# Editing a nanobody against an acyl carrier protein

The target is the acyl carrier protein of a Rhodospirillaceae bacterium.

Target sequence: MTPTETISVMSLKKLTDLFRETFEDESLVLRPDLTARDVEKWDSFNHISLVIGIETIFDITLTTKEISAMGNVGDLIACLQGKDIDIAWGKDRF

Starting nanobody, numbered sequentially along the chain: QVQLQESGGGLVQAGGSLRLSCAASGQTSSIAVTGWFRQAPGKEREFVALIVRRNGSTYYADSVQGRFTISRDNAETTVYLQMNSLKPEDTAVYYCAARVFEGGGGFRLSLYWGQGTQVTVSS

The predicted pose of the binder on its target:
């Protein structure tokens, strides 16, 4: 595993752990089409908590417009990638 | 570790006002977000308002926008909910909640709750 692959794996793990803690669901698995409707406890308080956690973990800023444009976790991953965060879905996707 | 204590609830006539307080103690410098929730009898707990510690940004549920104001004291250890133009449908137990950074790096955002304070709005 190269250093780049290790960073990408750790980034997705950090994001997954943050989601699990925020929504109190240790079984939650991130997928590109996951939406707020798929998560029972996704209210405004947990939404803002999640955003702050993401900004802290990755040392970035997310604007209200960027956040409102996201429809699913796939959009979130793409937004993070656009901010030069080394994060990706599993490499075995062919 | 953070403890939250609400106060200021009571009985008020429709159209009236109340101010709730949430006093935080313990490791309060690690609080990231403080908010208010409410639960009416037979209903699920619902979000009311929040304030972000680092920049003071505020957010409100649509049902209270323009009537309720969340704020904090200068020491940032007490958060207030000013409730104006109260309606009977605002009757609920109001809970203070805080998200607290625990552990380095922000990977843990632990959730703490107060015990709640009753607000009753009569017509």
């Amino acid at each position: 595993m190269t250093p780049t692959e290790t960073i990408s794996v750790m980034s997705l793990k950090k994001l997954t752990d943050l989601f699990r803690e925020t929504f109190e669901d240790e079984s939650l698995v991130l997928r590109p089409d996951l939406t707020a409707r798929d998560v029972e406890k996704w209210d405004s308080f947990n939404h803002i908590s999640l955003v702050i956690g993401i900004e802290t973990i990755f040392d970035i800023t997310l604007t209200t417009k960027e956040i409102s444009a996201m429809g699913n976790v796939g959009d979130l991953i793409a937004c993070l990638q656009g901010k030069d965060i080394d994060i990706a879905w599993g490499k075995d996707r062919f | 570790q953070v403890q939250l204590q609400e106060s200021g609830g009571g009985l008020v006539q429709a159209g009236g006002s109340l101010r709730l307080s949430c006093a935080a103690s313990g490791q309060t410098s690690s609080i990231a977000v403080t908010g208010w929730f409410r639960q009416a009898p037979g209903k699920e707990r619902e979000f009311v308002a929040l304030i972000v510690r680092r920049n003071g940004s505020t957010y409100y549920a649509d049902s209270v926008q323009g009537r309720f104001t969340i704020s904090r004291d200068n020491a940032e250890t007490t958060v207030y909910l000013q409730m104006n133009s109260l309606k009977p449908e605002d009757t609920a137990v109001y809970y203070c909640a805080a998200r607290v950074f625990e552990g380095g790096g922000g990977f843990r955002l632990s959730l703490y709750w107060g015990q709640g304070t009753q607000v009753t709005v009569s017509s």

Nothing here is measured: all structures and effects on binding are a model's predictions.

1. What do the nanobody edits V33M and L111W do? V33 in CDR1 and L111 in CDR3 both rest against target F45. The variant is a far poorer predicted binder than the starting design, which remains the parent sequence. It has no reliable placement on the target, perhaps because larger side chains crowd F45.

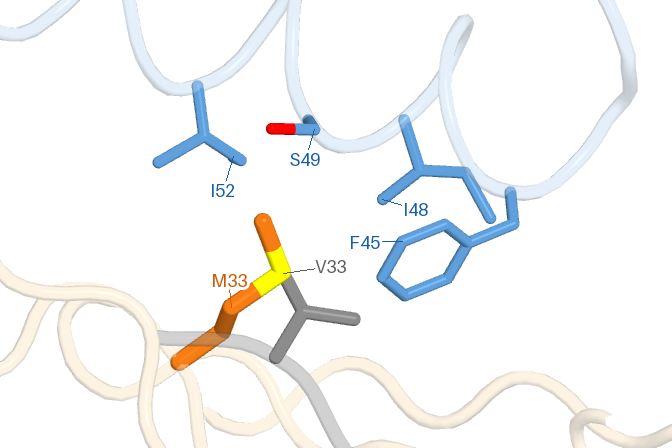
V33M near target F45, I48, S49 and I52, with the old side chain gray, the new one orange and target residues blue. The close-ups each come from a single predicted structure, whose polar contacts are dashed; a bond that most other predictions lack is treated as absent in the text.

2. How do R99F and F107L fare? In CDR3, R99 hydrogen-bonds to target N46 and the T22 backbone and lies against T22, F45 and S49, while F107 touches target K14 and I57. The calculation strongly disfavors the pair, and both are dropped. No dependable complex emerges, possibly because a phenylalanine side chain cannot supply arginine's hydrogen bonds.

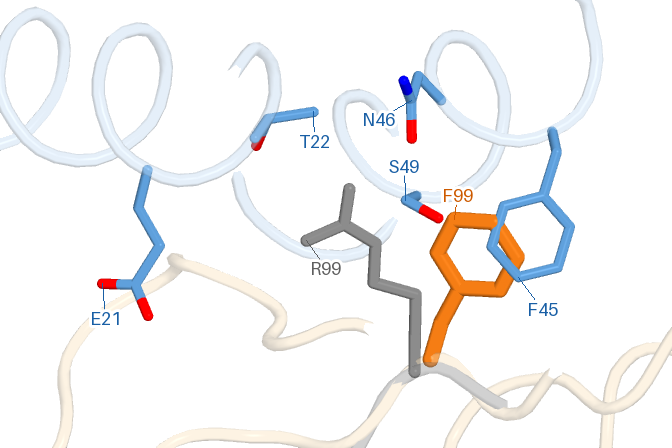
R99F, overlaid on the parent's pose, near target T22, F45, N46 and S49.

3. What about a small polar residue there, R99S, together with G106K? Binder G106 only grazes target T56 and I57. The result is a large predicted loss, and neither edit is kept. The binding mode is unresolved. Serine may be too short to reach arginine's partners, though the added lysine could also matter.

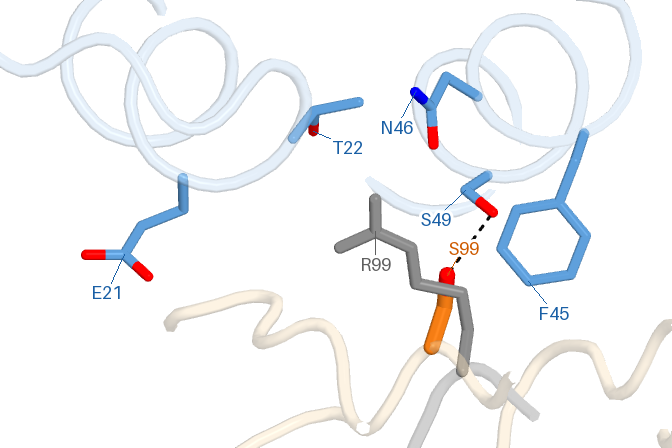
R99S near target T22, F45, N46 and S49.

4. How do two aromatic edits, R108Y and L111F, compare? Binder R108 brushes target E21, and binder L111 contacts target F45. This variant underperforms in silico and is set aside. The model cannot place it reliably, so contacts do not reveal which edit is responsible.

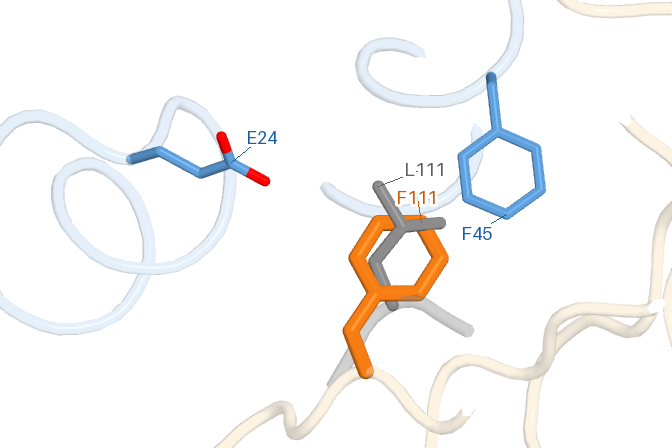
L111F near target E24 and F45.

5. What follows from L50I and R54W in CDR2? L50 lies against target F45 and I48, and R54 forms a salt bridge with target E55. The variant is far inferior by the score and is discarded. Its placement is uncertain. Tryptophan removes the charge and isoleucine branches closer to the backbone, and either could be costly.

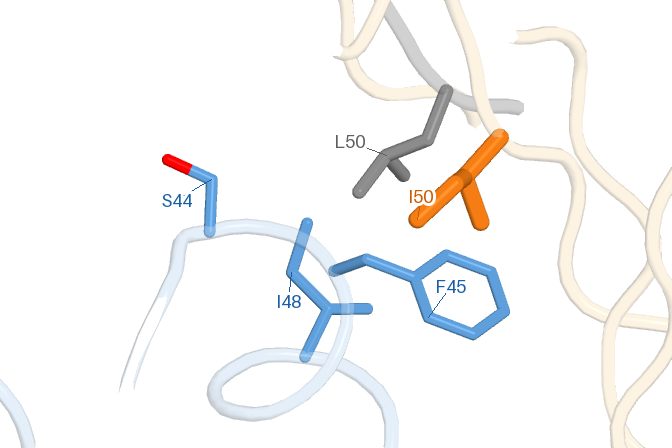
L50I near target S44, F45 and I48.

6. What happens with R99Y and S110D? Binder R99 bonds to target T22 and N46, whereas binder S110 scarcely meets target E21. A large predicted loss leaves the parent sequence unchanged. There is no trustworthy complex to inspect, but tyrosine may fit arginine's site badly, and aspartate may repel target E21.

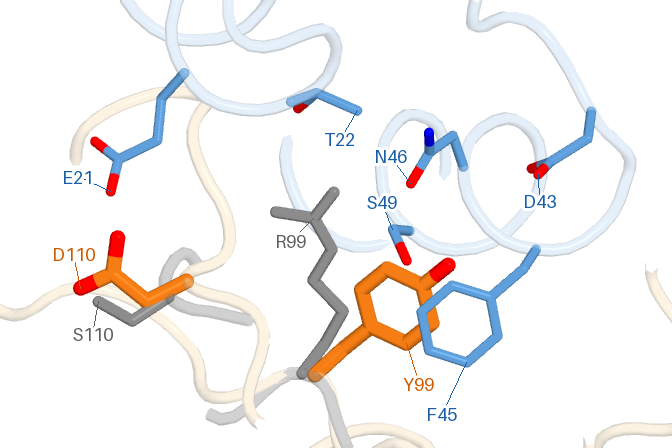
R99Y and S110D, overlaid on the parent's pose, near target E21, T22, F45 and N46.

7. What does G35N do alone? This CDR1 glycine makes only glancing contact with target F45. The variant is a much poorer predicted binder and is dropped. No clear binding mode remains, suggesting that glycine leaves space the target's ring needs.

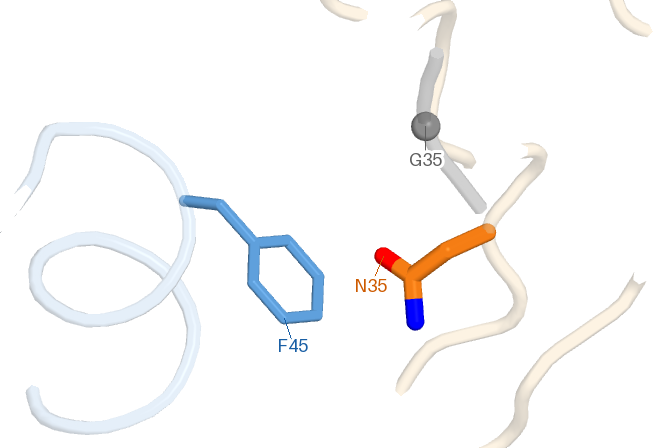
G35N near target F45.

8. And R99Y by itself? It again replaces the arginine that bonds to target T22 and N46. The edit is strongly disfavored by the calculation and is not kept. With no other change, the model loses a reliable placement. Arginine's reach, charge and hydrogen-bond donors probably matter more here than bulk.

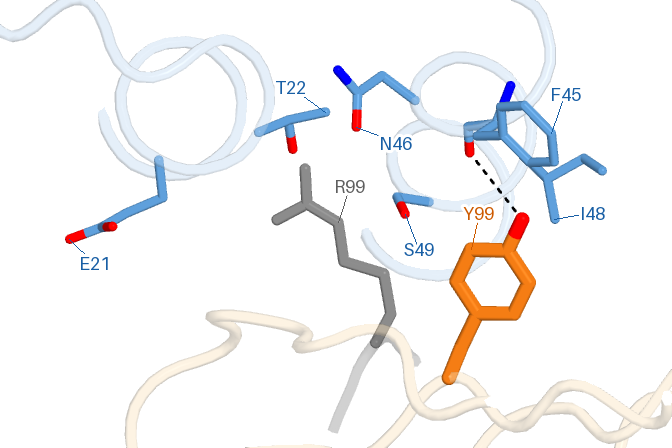
R99Y near target T22, F45, N46 and S49.

9. How does R108Y behave on its own? Binder R108 has only a faint contact with target E21. The variant is about level in silico, so the parent sequence stands. Tyrosine merely skims target D17, trading one marginal contact for another. This points to L111F, alone or in combination, as the likely problem in variant 4.

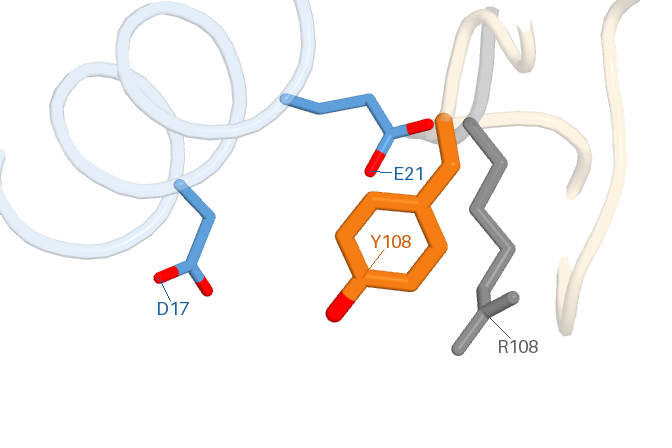
R108Y near target D17 and E21.

10. What comes of pairing F107L with R108H? Binder F107 leans on target K14 and I57, while binder R108 grazes target E21. This variant is a better predicted binder and becomes the parent sequence. L107 retains target I57, and H108 both presses against target E21 and hydrogen-bonds to it. Elsewhere, binder F47 gains contact with target D43, and binder R99 adds a hydrogen bond to target S49. The added polar contacts may explain the gain, although neither edit is tested alone.

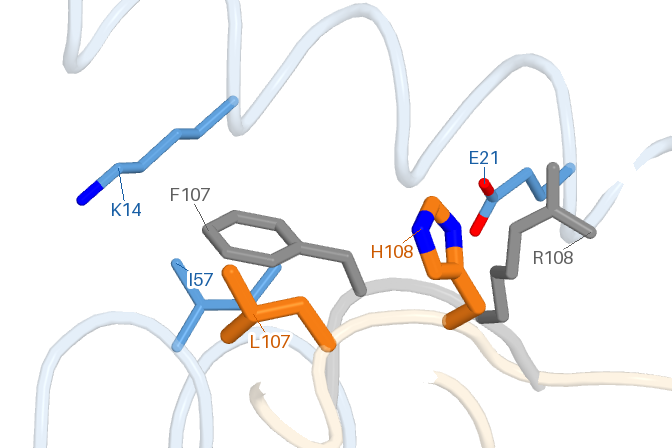
F107L and R108H near target K14, E21 and I57.

11. What is the effect of shortening a CDR3 side chain with L109V? In the parent sequence, L109 touches target L18. The calculation favors the edit, and it is carried forward. V109 sits against target E21 and hydrogen-bonds to it through its own backbone. Meanwhile, binder H108 loses its bond to E21, and binder F47 and F101 lose contact with target D43 and T56, respectively. The smaller residue may let the loop backbone settle near E21, outweighing those losses.

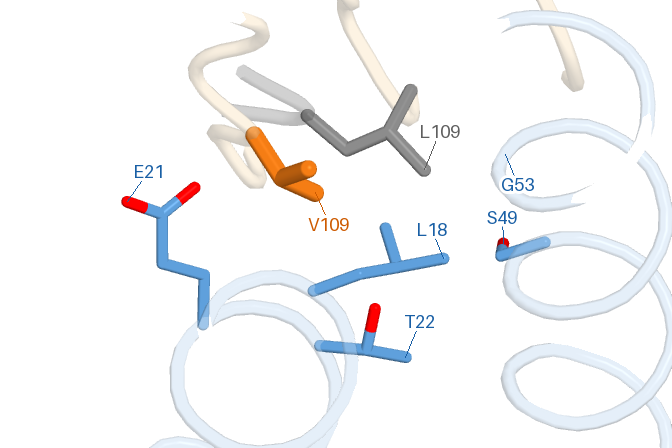
L109V near target L18, E21 and T22.

12. How do the larger residues of L50F and F101W fare? Binder L50 meets target F45 and I48, and binder F101 covers target I52 and G53. The variant underperforms badly in silico and is discarded. It has no convincing placement, perhaps because one or both sites lack room for more bulk.

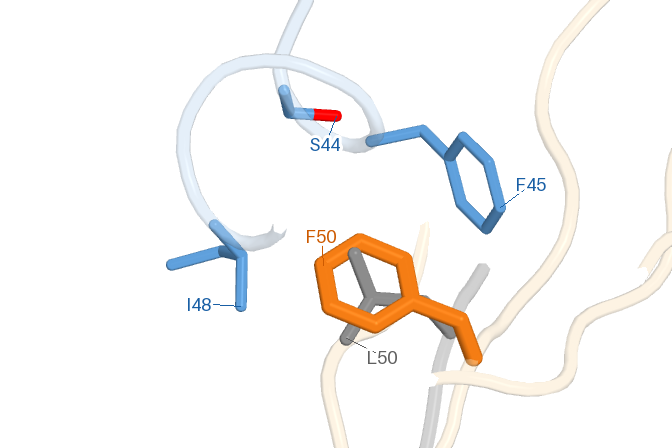
L50F near target S44, F45 and I48.

13. What do V33L and R99I do together? Binder V33 touches target F45, and binder R99 now bonds to target T22, N46 and S49. The predicted loss is large, and the parent sequence stays. No reliable complex is found. Isoleucine's side chain cannot form those bonds, a likely cause given the other losses at position 99, though V33L is not isolated.

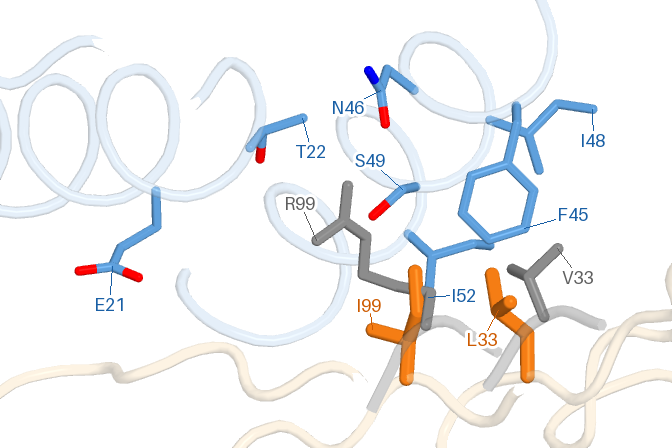
R99I and V33L near target T22, F45, N46, I48 and S49.

14. What about V33Y with F101L? Binder V33 contacts target F45, and binder F101 lies over target I52 and G53. The pair is far inferior by the score and is dropped. Y33 touches target F45, S49 and I52 and hydrogen-bonds to S49, while L101 meets target G53 and T56. However, the nanobody shifts: its F47 leaves target S44, its L50 trades target I48 for I52, and its R54 exchanges the salt bridge with target E55 for a bond to the I60 backbone. Tyrosine may wedge the partners out of register, though F101L could contribute. New local contacts can come at the expense of the wider interface.

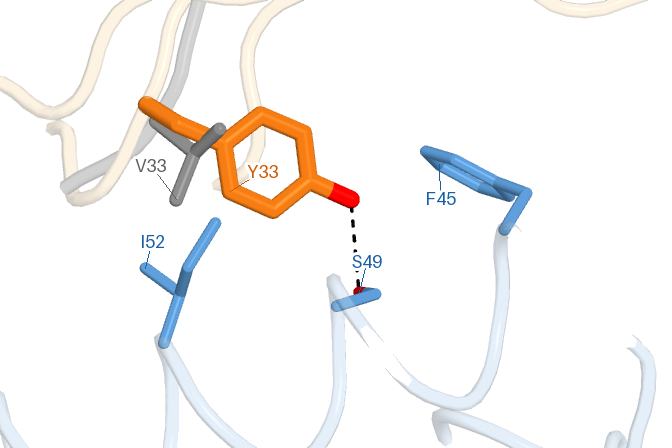
V33Y near target F45, S49 and I52, with the parent binder overlaid on the variant's pose.

15. What does G103L change? This CDR3 glycine has no consistent contact with the target. Predicted binding is essentially unchanged, and the edit is not kept. Leucine finds no steady partner either, so its hydrophobic surface probably goes unused.

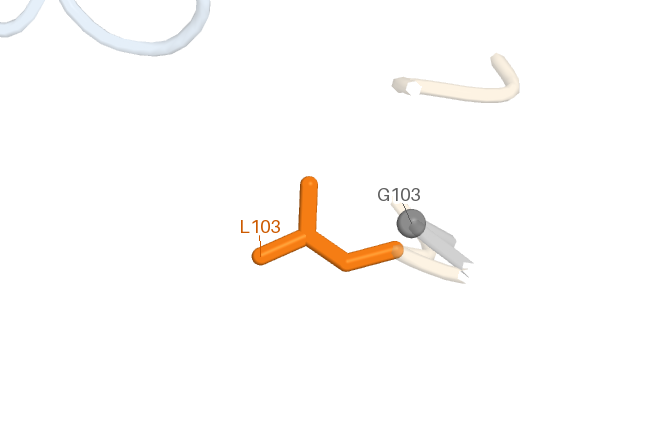
G103L, with no target residue close enough to draw.

16. How do the neighboring CDR1 edits A32V and V33L compare? A32 brushes target I52, and V33 rests on target F45. The variant outperforms the parent sequence in silico, and both edits are kept. V32 makes no lasting target contact, while L33 reaches target I48 and S49 as well as F45. Leucine plausibly fills spare room, although an indirect contribution from A32V cannot be excluded.

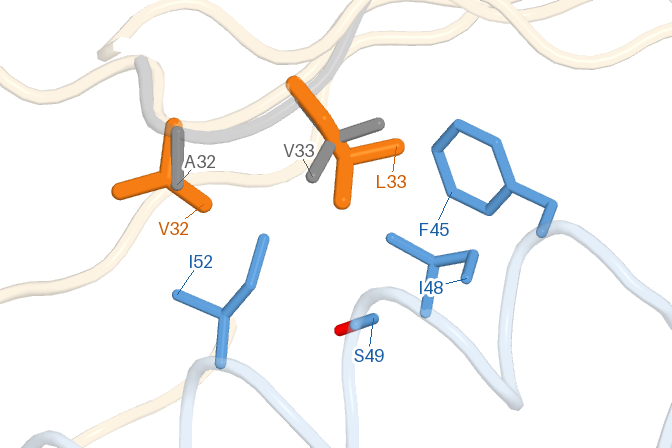
V33L and A32V near target F45, I48, S49 and I52.

Variant 16 is the best design overall, carrying A32V, V33L, F107L, R108H and L109V. It is a far better predicted binder than the starting nanobody, and its interface is modelled with confidence.

Final sequence: QVQLQESGGGLVQAGGSLRLSCAASGQTSSIVLTGWFRQAPGKEREFVALIVRRNGSTYYADSVQGRFTISRDNAETTVYLQMNSLKPEDTAVYYCAARVFEGGGGLHVSLYWGQGTQVTVSS

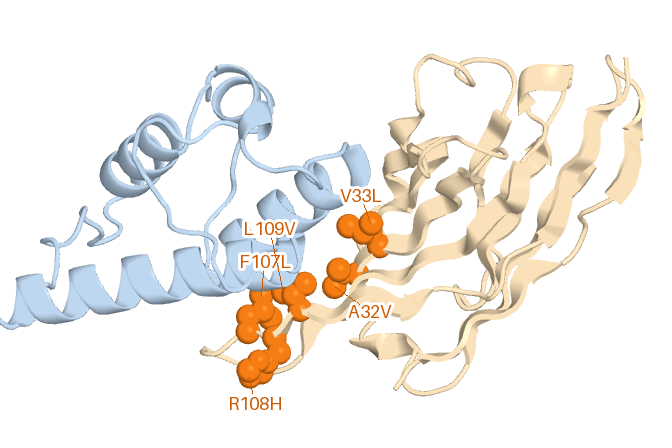
The final complex, with the target pale blue, the binder pale orange and side chains that differ from the start as orange spheres.

The predictions favor a binder that surrounds target F45 and I48 with closely fitted hydrophobic and aromatic side chains, here L33, F37, F47, L50, Y59 and L111, while keeping glycine at 35. Binder V52, F101 and L107 extend this cover to target I52, G53, T56 and I57. Among polar contacts, they favor arginine at binder position 99, bonding to target T22, N46 and S49, as every variant replacing it fares far worse. The best design also retains binder R54 opposite target E55, has histidine at 108, and uses a compact valine at 109 whose backbone bonds to target E21.

The calculations argue most directly against replacing binder R99 or G35. They also caution against aromatic residues at binder positions 33, 50 and 111 and tryptophan at 54 or 101, though that evidence comes from paired edits. Side chains that hardly reach the target, such as binder L103 or Y108, bring no predicted gain.